The target was a STAS domain protein from Tautonia: MGVATPEHDAGLYRVVEHGDVVEAAILCRNLPEGLCEALIEQATTRGWSRLMIDCSEVYFLTSLGLGALIRLDRLLRPSGGRLRLFGLKPDLRELFEITRIDRVVQICESREQANSSTW

The starting design was a 67-residue minibinder: MREEIKKLLKMFQEEADKLPDDSDRFIEVVIMAMEAEDILKLAEKNPEEAKKEFEKLYEKYIKFLNQ

The two are predicted to dock like this:
């Protein structure tokens, strides 16, 4: 069981660090480039490697937001980590499959799958 | 306009299926596919702007093919 850290921004997203796994919950309906850039800054500053994002509140993503997610995933790889997404709404999951985004970032069926010990 | 955007999206899907998914070219194609989806949504509310964005995306794809 990981140790929770203080909430960073209750308005837009919340971060909890569970040892070497970081969990970010998106608290707004869209995943804009700016929010992803904020996560990139935190990942860089705090040295994150294994990041999972709870997307259950997210309904909208644009190509700009996607580009930022890809940059976030690439940032995590040198330290042996990856970006994992879970909780995607059916419409977003379909969008990811149509555009082949699911081959770029890891999409998990559940929080339990995303939090698996095998990274 | 929607038909043209959907045809371009299908071309991106086919191109992506041919490329190694760890390659920069694969990432370029995936982003262009998402741009096509953005334009499909835009076309519902602003067809004139969607046409401008489609032309930009088509030129981007032509440059991609010529690399």
């Amino acid at each position: 069981m990981g140790v929770a850290t203080p909430e960073h921004d209750a308005g837009l997203y919340r971060v909890v660090e569970h040892g070497d796994v970081v969990e970010a919950a998106i608290l707004c309906r869209n995943l804009p480039e700016g929010l992803c850039e904020a996560l990139i800054e935190q990942a860089t500053t705090r040295g994150w490697s294994r990041l999972m994002i709870d997307c259950s509140e997210v309904y909208f993503l644009t190509s700009l937001g996607l580009g930022a997610l890809i940059r976030l995933d690439r940032l995590l790889r040198p330290s042996g980590g990856r970006l994992r997404l879970f909780g995607l709404k059916p419409d977003l999951r379909e969008l990811f499959e149509i555009t082949r985004i699911d081959r770029v970032v890891q999409i998990c069926e559940s929080r339990e799958q995303a939090n698996s010990s095998t990274w | 306009m929607r038909e043209e955007i959907k045809k371009l999206l299908k071309m991106f899907q086919e191109e992506a299926d041919k490329l190694p998914d760890d390659s920069d070219r694969f990432i370029e194609v995936v982003i262009m596919a998402m741009e096509a989806e953005d334009i499909l949504k835009l076309a519902e509310k602003n067809p004139e702007e969607a046409k401008k964005e489609f032309e930009k995306l088509y030129e981007k794809y032509i440059k991609f093919l010529n690399q």

The site was a largely helical face of the target, where Leu66, Ile70, Leu95, Ile98, Ile101 and Val104 offered nonpolar surface. Thr62 and Ser63 lay at one edge, and Arg74, Arg77, Arg100 and Arg103 supplied positive charge. The binder met this face with its first two helices and the loop between them.

All structures and outcomes here were computed by a predictive model, not measured, and real binding may differ. Each variant was made from the best design so far, the incumbent, and compared with it. Replaced residues always belong to the binder, and the residues they touch belong to the target.

The first variant combined Asp21 to Pro, Phe26 to Gln, Val30 to Tyr and Glu35 to Arg. Asp21 had rested against Arg103, Phe26 against Arg103 and Val104, and Val30 against Arg100, Ile101 and Val104, while Glu35 grazed Ser63. This form was predicted to grip the target far less tightly. It could not be placed reliably on the target, so contacts offered no explanation.

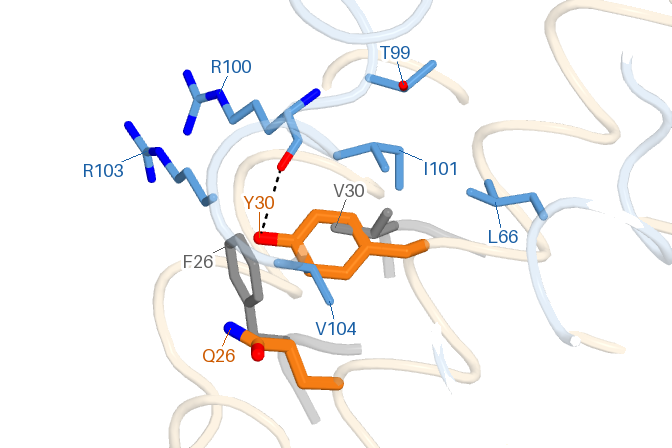
Val30 to Tyr and Phe26 to Gln near target Arg100, Ile101, Arg103 and Val104, with old side chains gray, new ones orange and target residues blue. Only one of the repeated predictions is pictured each time, with dashes for its possible hydrogen bonds; a bond that most other predictions lack is treated as absent in the text.

Asp38 to Ser changed a second-helix residue that touched Thr62 and hydrogen bonded to both the backbone and side chain of Ser63. In the model, this appeared to leave the binder worse at binding. Ser38 kept no lasting contact, probably because it was too short and uncharged to hold that polar edge.

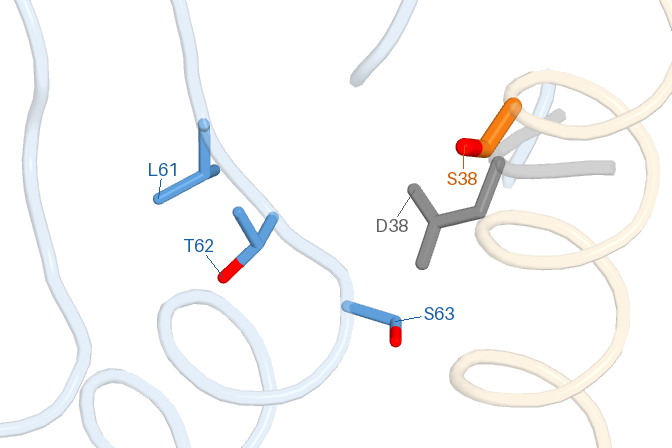
Asp38 to Ser beside target Leu61, Thr62 and Ser63.

Glu35 to Asn altered the neighboring turn, where the glutamate only brushed Ser63. The binder was now expected to bind less readily. Asn35 gained a hydrogen bond to Ser63, so the contacts did not explain the loss. Giving up negative charge near an arginine-rich target may have mattered.

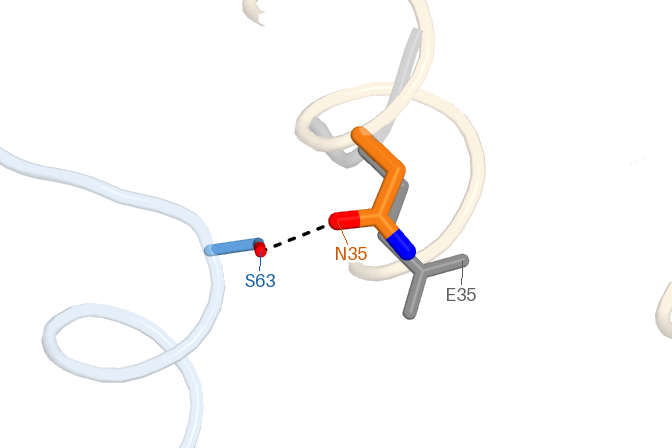
Glu35 to Asn beside target Ser63.

Asp21 to Ser, Ile27 to Asn, Met34 to Arg and Asp38 to Glu came together. Ile27 had lain against Ile70 and Val104, and Met34 against Thr62, Ser63, Leu66 and Leu95; the aspartates met Arg103 and the Ser63 edge. The predicted grip was much weaker. Asn27 lost Val104, and Arg34 hydrogen bonded to the Leu61 backbone, while Ser21 and Glu38 stayed with Arg103 and Ser63. Putting polar and charged groups against nonpolar surface was a plausible cost, though no replacement was isolated.

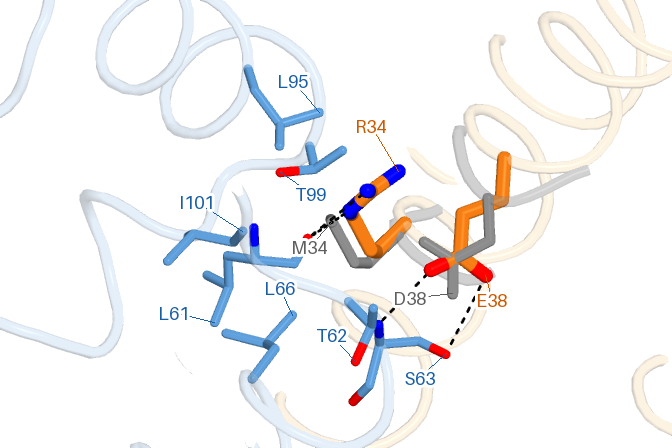
Met34 to Arg and Asp38 to Glu near target Leu61, Ser63, Leu66 and Leu95.

Glu35 to Ile put a branched, nonpolar side chain at the position skimming Ser63. The model suggested a poorer binder. Ile35 skimmed Ser63 just as lightly. As with asparagine, the cause may have been the lost charge, or a residue less suited to a helix than glutamate.

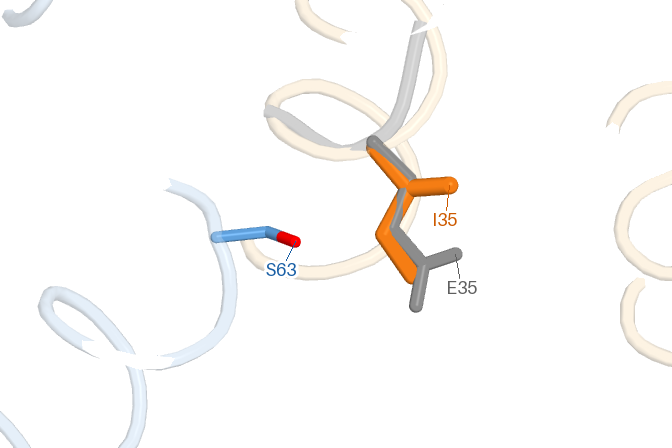
Glu35 to Ile beside target Ser63.

Ala16 to Val, Phe26 to Met, Val30 to Leu and Ala33 to Tyr followed. Ala16 had grazed Arg100, Ala33 sat against Thr99, and Phe26 and Val30 covered the area around Val104. Binding was predicted to come far less readily. Val16 leaned on Arg100 and Met26 kept the old partners, but Leu30 lost Ile101 and Tyr33 held nothing steadily. Elsewhere, contacts with target Ile70, Leu95 and Thr62 disappeared, suggesting that added bulk had shifted the second helix.

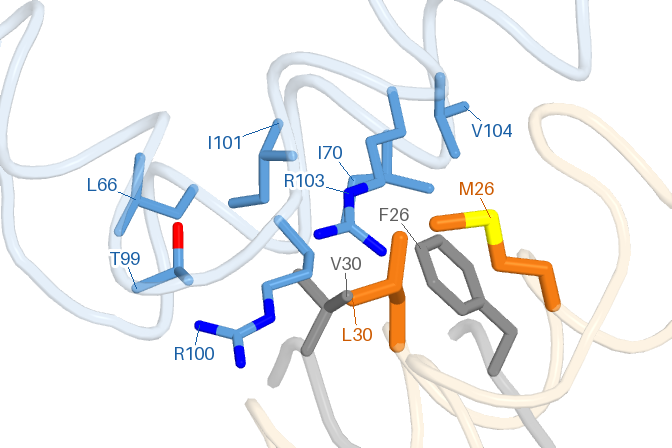
Val30 to Leu and Phe26 to Met near target Arg100, Ile101, Arg103 and Val104.

Phe26 to Leu was paired with Met34 to Phe, changing the residues against Arg103 and Val104 and against the Leu66 and Leu95 patch. This form was modelled as gripping about as tightly, and the incumbent stayed. Leu26 kept its partners and Phe34 additionally reached Leu61 and Ile101, but binder Asp38 lost Thr62 and its bond to the Ser63 backbone. Gains and losses may have cancelled.

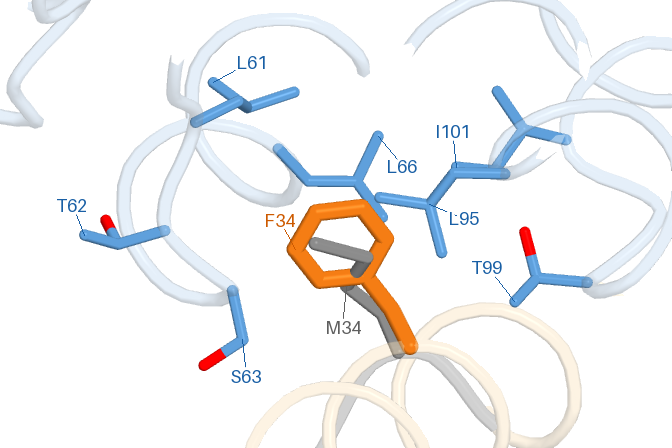
Met34 to Phe among target Leu61, Leu66, Leu95 and Ile101.

Gln13 to Tyr replaced a first-helix residue that hydrogen bonded to the Ile98 backbone and touched Arg100. In the model, the binder came out worse at binding. Tyr13 lay against both residues but made no such bond, which likely outweighed new salt bridges from binder Asp22 to target Arg74 and Arg77.

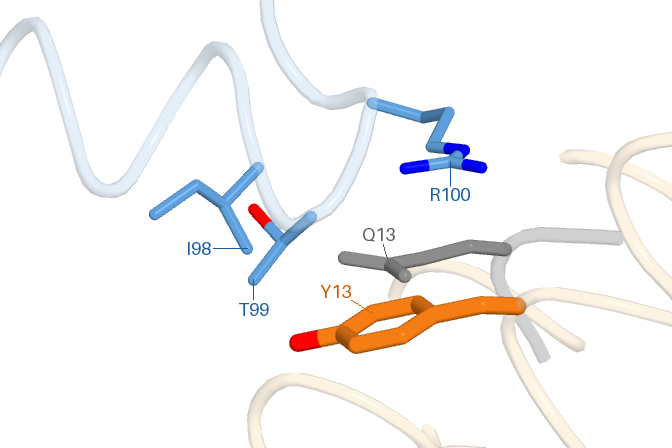
Gln13 to Tyr near target Ile98, Thr99 and Arg100.

Another variant carried Leu9 to Ala, Asp17 to Asn, Ile31 to Leu and Glu35 to Lys. Leu9 had touched Ile98, Asp17 formed salt bridges with Arg100 and Arg103, Ile31 met Ile70, and Glu35 grazed Ser63. It was expected to bind less readily. Leu31 added Leu66 and Lys35 still grazed Ser63, but Ala9 fell out of contact and Asn17 kept only a hydrogen bond to Arg100. Lost packing and lost negative charge could both have contributed.

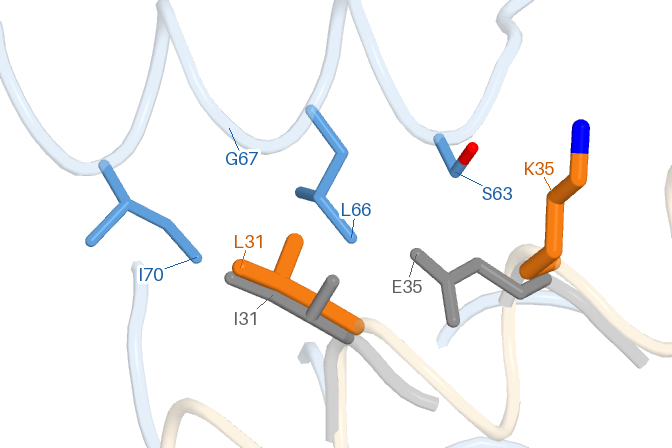
Ile31 to Leu and Glu35 to Lys near target Ser63, Leu66 and Ile70.

Ala16 to Pro and Asp21 to Ser changed residues that lay near Arg100 and against Arg103, respectively. The computed grip was far weaker, with no dependable bound arrangement. Proline lacks a backbone amide hydrogen and may have disrupted the first helix, although its effect was not separated from the serine's.

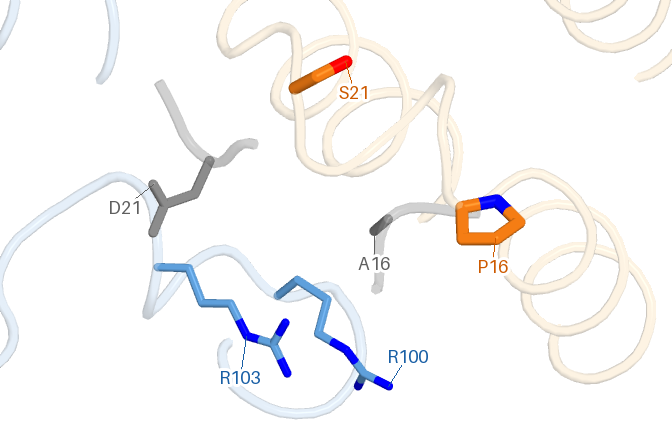
Ala16 to Pro and Asp21 to Ser, overlaid on the incumbent's pose near target Arg100 and Arg103.

Val30 to Ala trimmed the side chain that met Arg100, Ile101 and Val104. This appeared to leave the modelled binder worse at binding. Ala30 retained only Ile101, and binder Ile27 lost Val104. With these particular neighbors, the smaller residue probably left the interface underfilled.

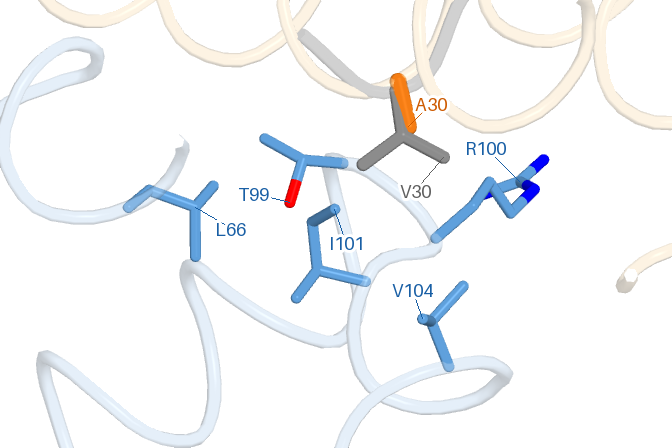
Val30 to Ala near target Arg100, Ile101 and Val104.

Leu9 to Phe and Asp38 to Glu altered opposite edges of the interface, at Ile98 and at Thr62 and Ser63. The binder was now predicted to bind more readily, and this variant became the incumbent. Phe9 reached Thr99 as well as Ile98, while Glu38 kept the hydrogen bonds and also lay against Ser63. Binder Asp22 engaged target Arg74 and Arg77. Greater reach at either edge may have helped, but the credit could not be divided.

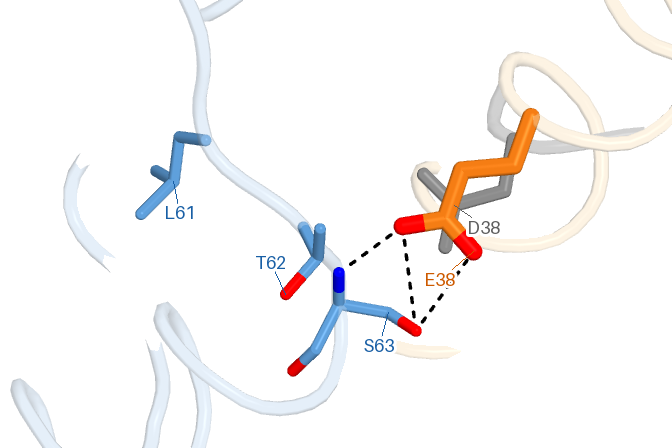
Asp38 to Glu beside target Leu61, Thr62 and Ser63.

Met34 to Tyr changed a residue that in this incumbent touched Leu61, Thr62, Ser63, Leu66 and Leu95. The tyrosine form was predicted to grip more tightly and was carried forward. Tyr34 kept those partners, added Phe96 and Thr99, and hydrogen bonded to the Leu61 backbone. It seemed to combine ring packing like that of phenylalanine with a backbone bond like that of arginine, without bringing a charge into the patch.

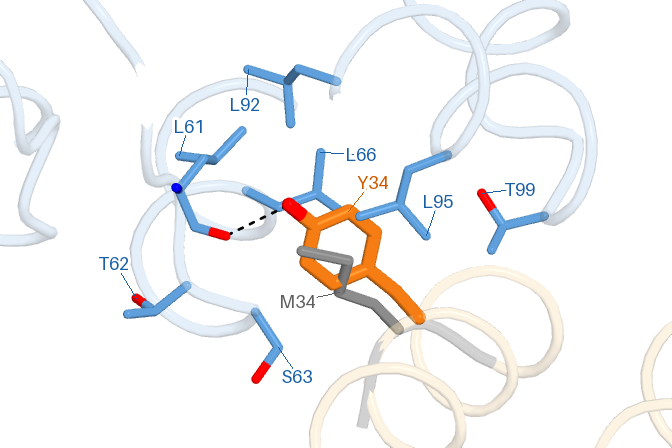
Met34 to Tyr among target Leu61, Ser63, Leu66, Leu95 and Thr99.

Lys10 to Arg came with Glu37 to Val. Lys10 had no regular partner, whereas Glu37 lay against Leu95 and Ile98. In the model, the binder was about as good at binding as before, and neither replacement was kept. Arg10 stayed unengaged and Val37 touched only Leu95, suggesting some tolerance at these positions.

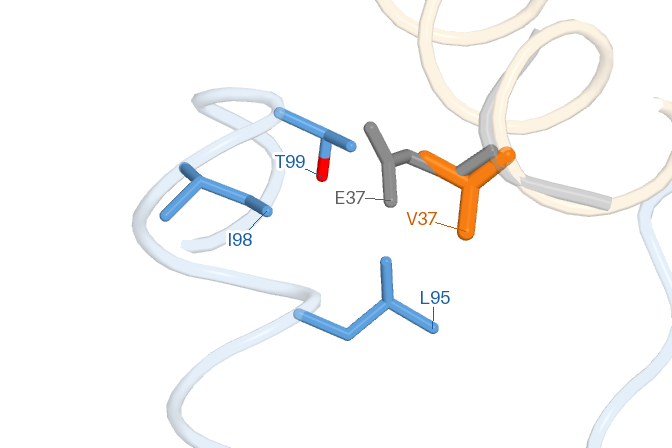
Glu37 to Val near target Leu95, Ile98 and Thr99.

Lys41 to Val replaced a second-helix residue in faint contact with Leu95. The binder was expected to bind much as before, so the incumbent remained. Val41 made no lasting contact and binder Glu37 lost Ile98, but these peripheral contacts apparently mattered little.

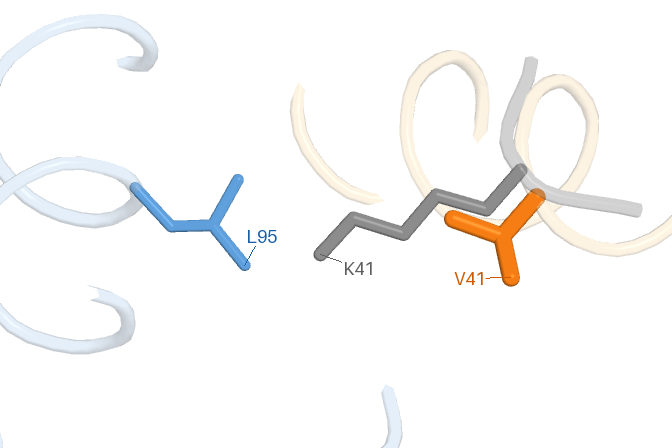
Lys41 to Val near target Leu95.

Arg2 to Glu, Phe9 to Leu, Lys18 to Thr and Ile31 to Phe were tried together. Arg2 and Lys18 had no steady partners, Phe9 covered Ile98 and Thr99, and Ile31 met Ile70. This form had a weaker predicted grip. Leu9 gave up Thr99, and although Phe31 added Ser63 and Leu66, binder Tyr34 lost Leu61, Phe96 and Thr99. The new ring may have crowded the tyrosine out of its seat.

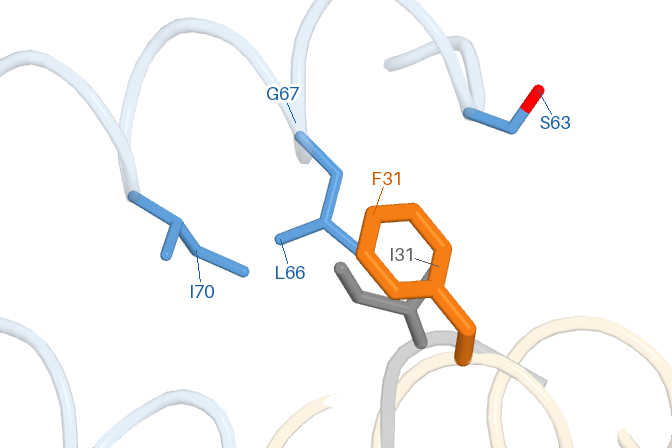
Ile31 to Phe near target Ser63, Leu66, Gly67 and Ile70.

Phe9 to Tyr was combined with Ser23 to Ala, Glu35 to Phe and Glu37 to Asp. Phe9 had covered Ile98 and Thr99, Ser23 was unengaged in the loop, Glu35 grazed Ser63, and Glu37 met Leu95 and Ile98. The model left this binder far worse at binding. Tyr9 only brushed its partners, Asp37 lost Ile98, and binder Tyr34 lost Thr99. Phe35 settled against Ser63, while binder Glu38 stopped packing there. Loosening around target Ile98 and Thr99 and the loss of Glu35 were both possible causes.

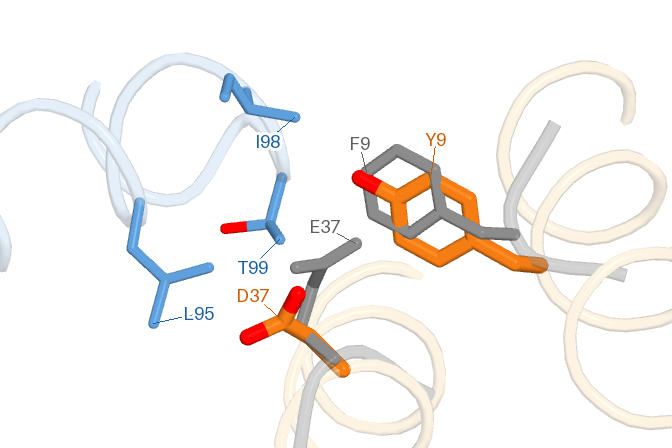
Glu37 to Asp and Phe9 to Tyr near target Leu95, Ile98 and Thr99.

Phe26 to Ala, Ile27 to Val, Val30 to Ala and Lys51 to Glu formed another set. Phe26 had touched Arg103 and Val104; Ile27 met Ile70, Arg74 and Val104; Val30 met Arg100 and Ile101; and Lys51, in the third helix, had no steady partner. The binder was now expected to bind more readily and became the incumbent. Ala26 barely reached Val104, Val27 kept Ile70 and Val104, Ala30 kept Ile101, and Glu51 remained unengaged. Binder Ala16 gained contact with Arg100, and binder Asp22 bonded to Arg74, though it also approached the like-charged Asp73. Shrinking neighbors together may have let the binder settle closer, or the added negative charge may have helped. Since Val30 to Ala alone had fared worse in the starting design, its effect seemed to depend on context.

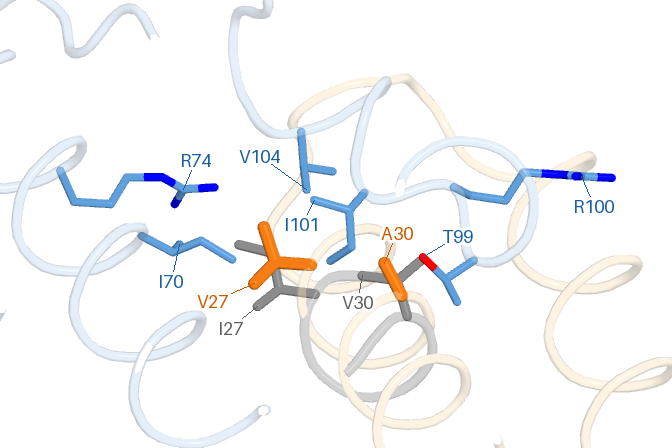
Ile27 to Val and Val30 to Ala near target Ile70, Arg74, Ile101 and Val104.

That design was the best overall, with a confidently modelled interface and far better predicted binding than the start. It carried Leu9 to Phe, Phe26 to Ala, Ile27 to Val, Val30 to Ala, Met34 to Tyr, Asp38 to Glu and Lys51 to Glu: MREEIKKLFKMFQEEADKLPDDSDRAVEVAIMAYEAEEILKLAEKNPEEAEKEFEKLYEKYIKFLNQ

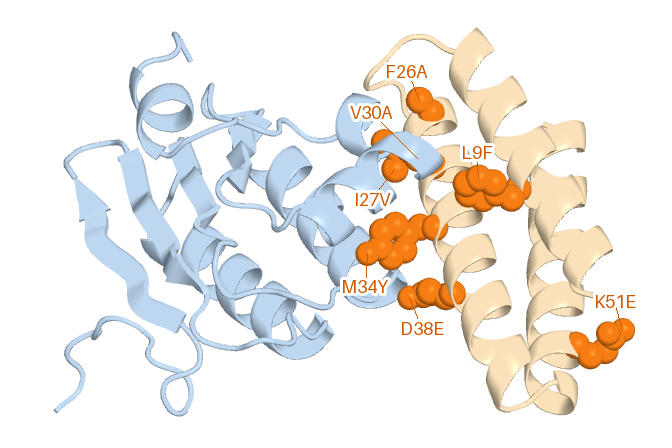
The whole final complex, with the target pale blue, the binder pale orange and side chains that differ from the start as orange spheres.

The predictions favored a binder with tyrosine at position 34, filling the target's patch around Leu66 and Leu95 and bonding to the Leu61 backbone. They favored an acidic residue at 38 to hold target Ser63, and phenylalanine at 9 with glutamine at 13 to engage target Ile98 and Thr99. Binder Asp17, Asp22 and Asp24 complemented the target's arginines, and Glu35 was best retained despite its slight contact. Across the target's Ile70, Thr99, Ile101 and Val104, the preferred arrangement was compact and nonpolar: alanine at 26, 30 and 33, valine at 27 and isoleucine at 31, with the reductions made as a group.

The predictions argued against serine at 38, tyrosine at 13 and shrinking position 30 alone in the starting design. With less certainty, because these came in combinations, they also disfavored proline at 16 or 21, bulky residues at 30, 31 or 33, and polar or charged replacements at 27 or 34 that faced the target's nonpolar surface without an aromatic ring to cover it.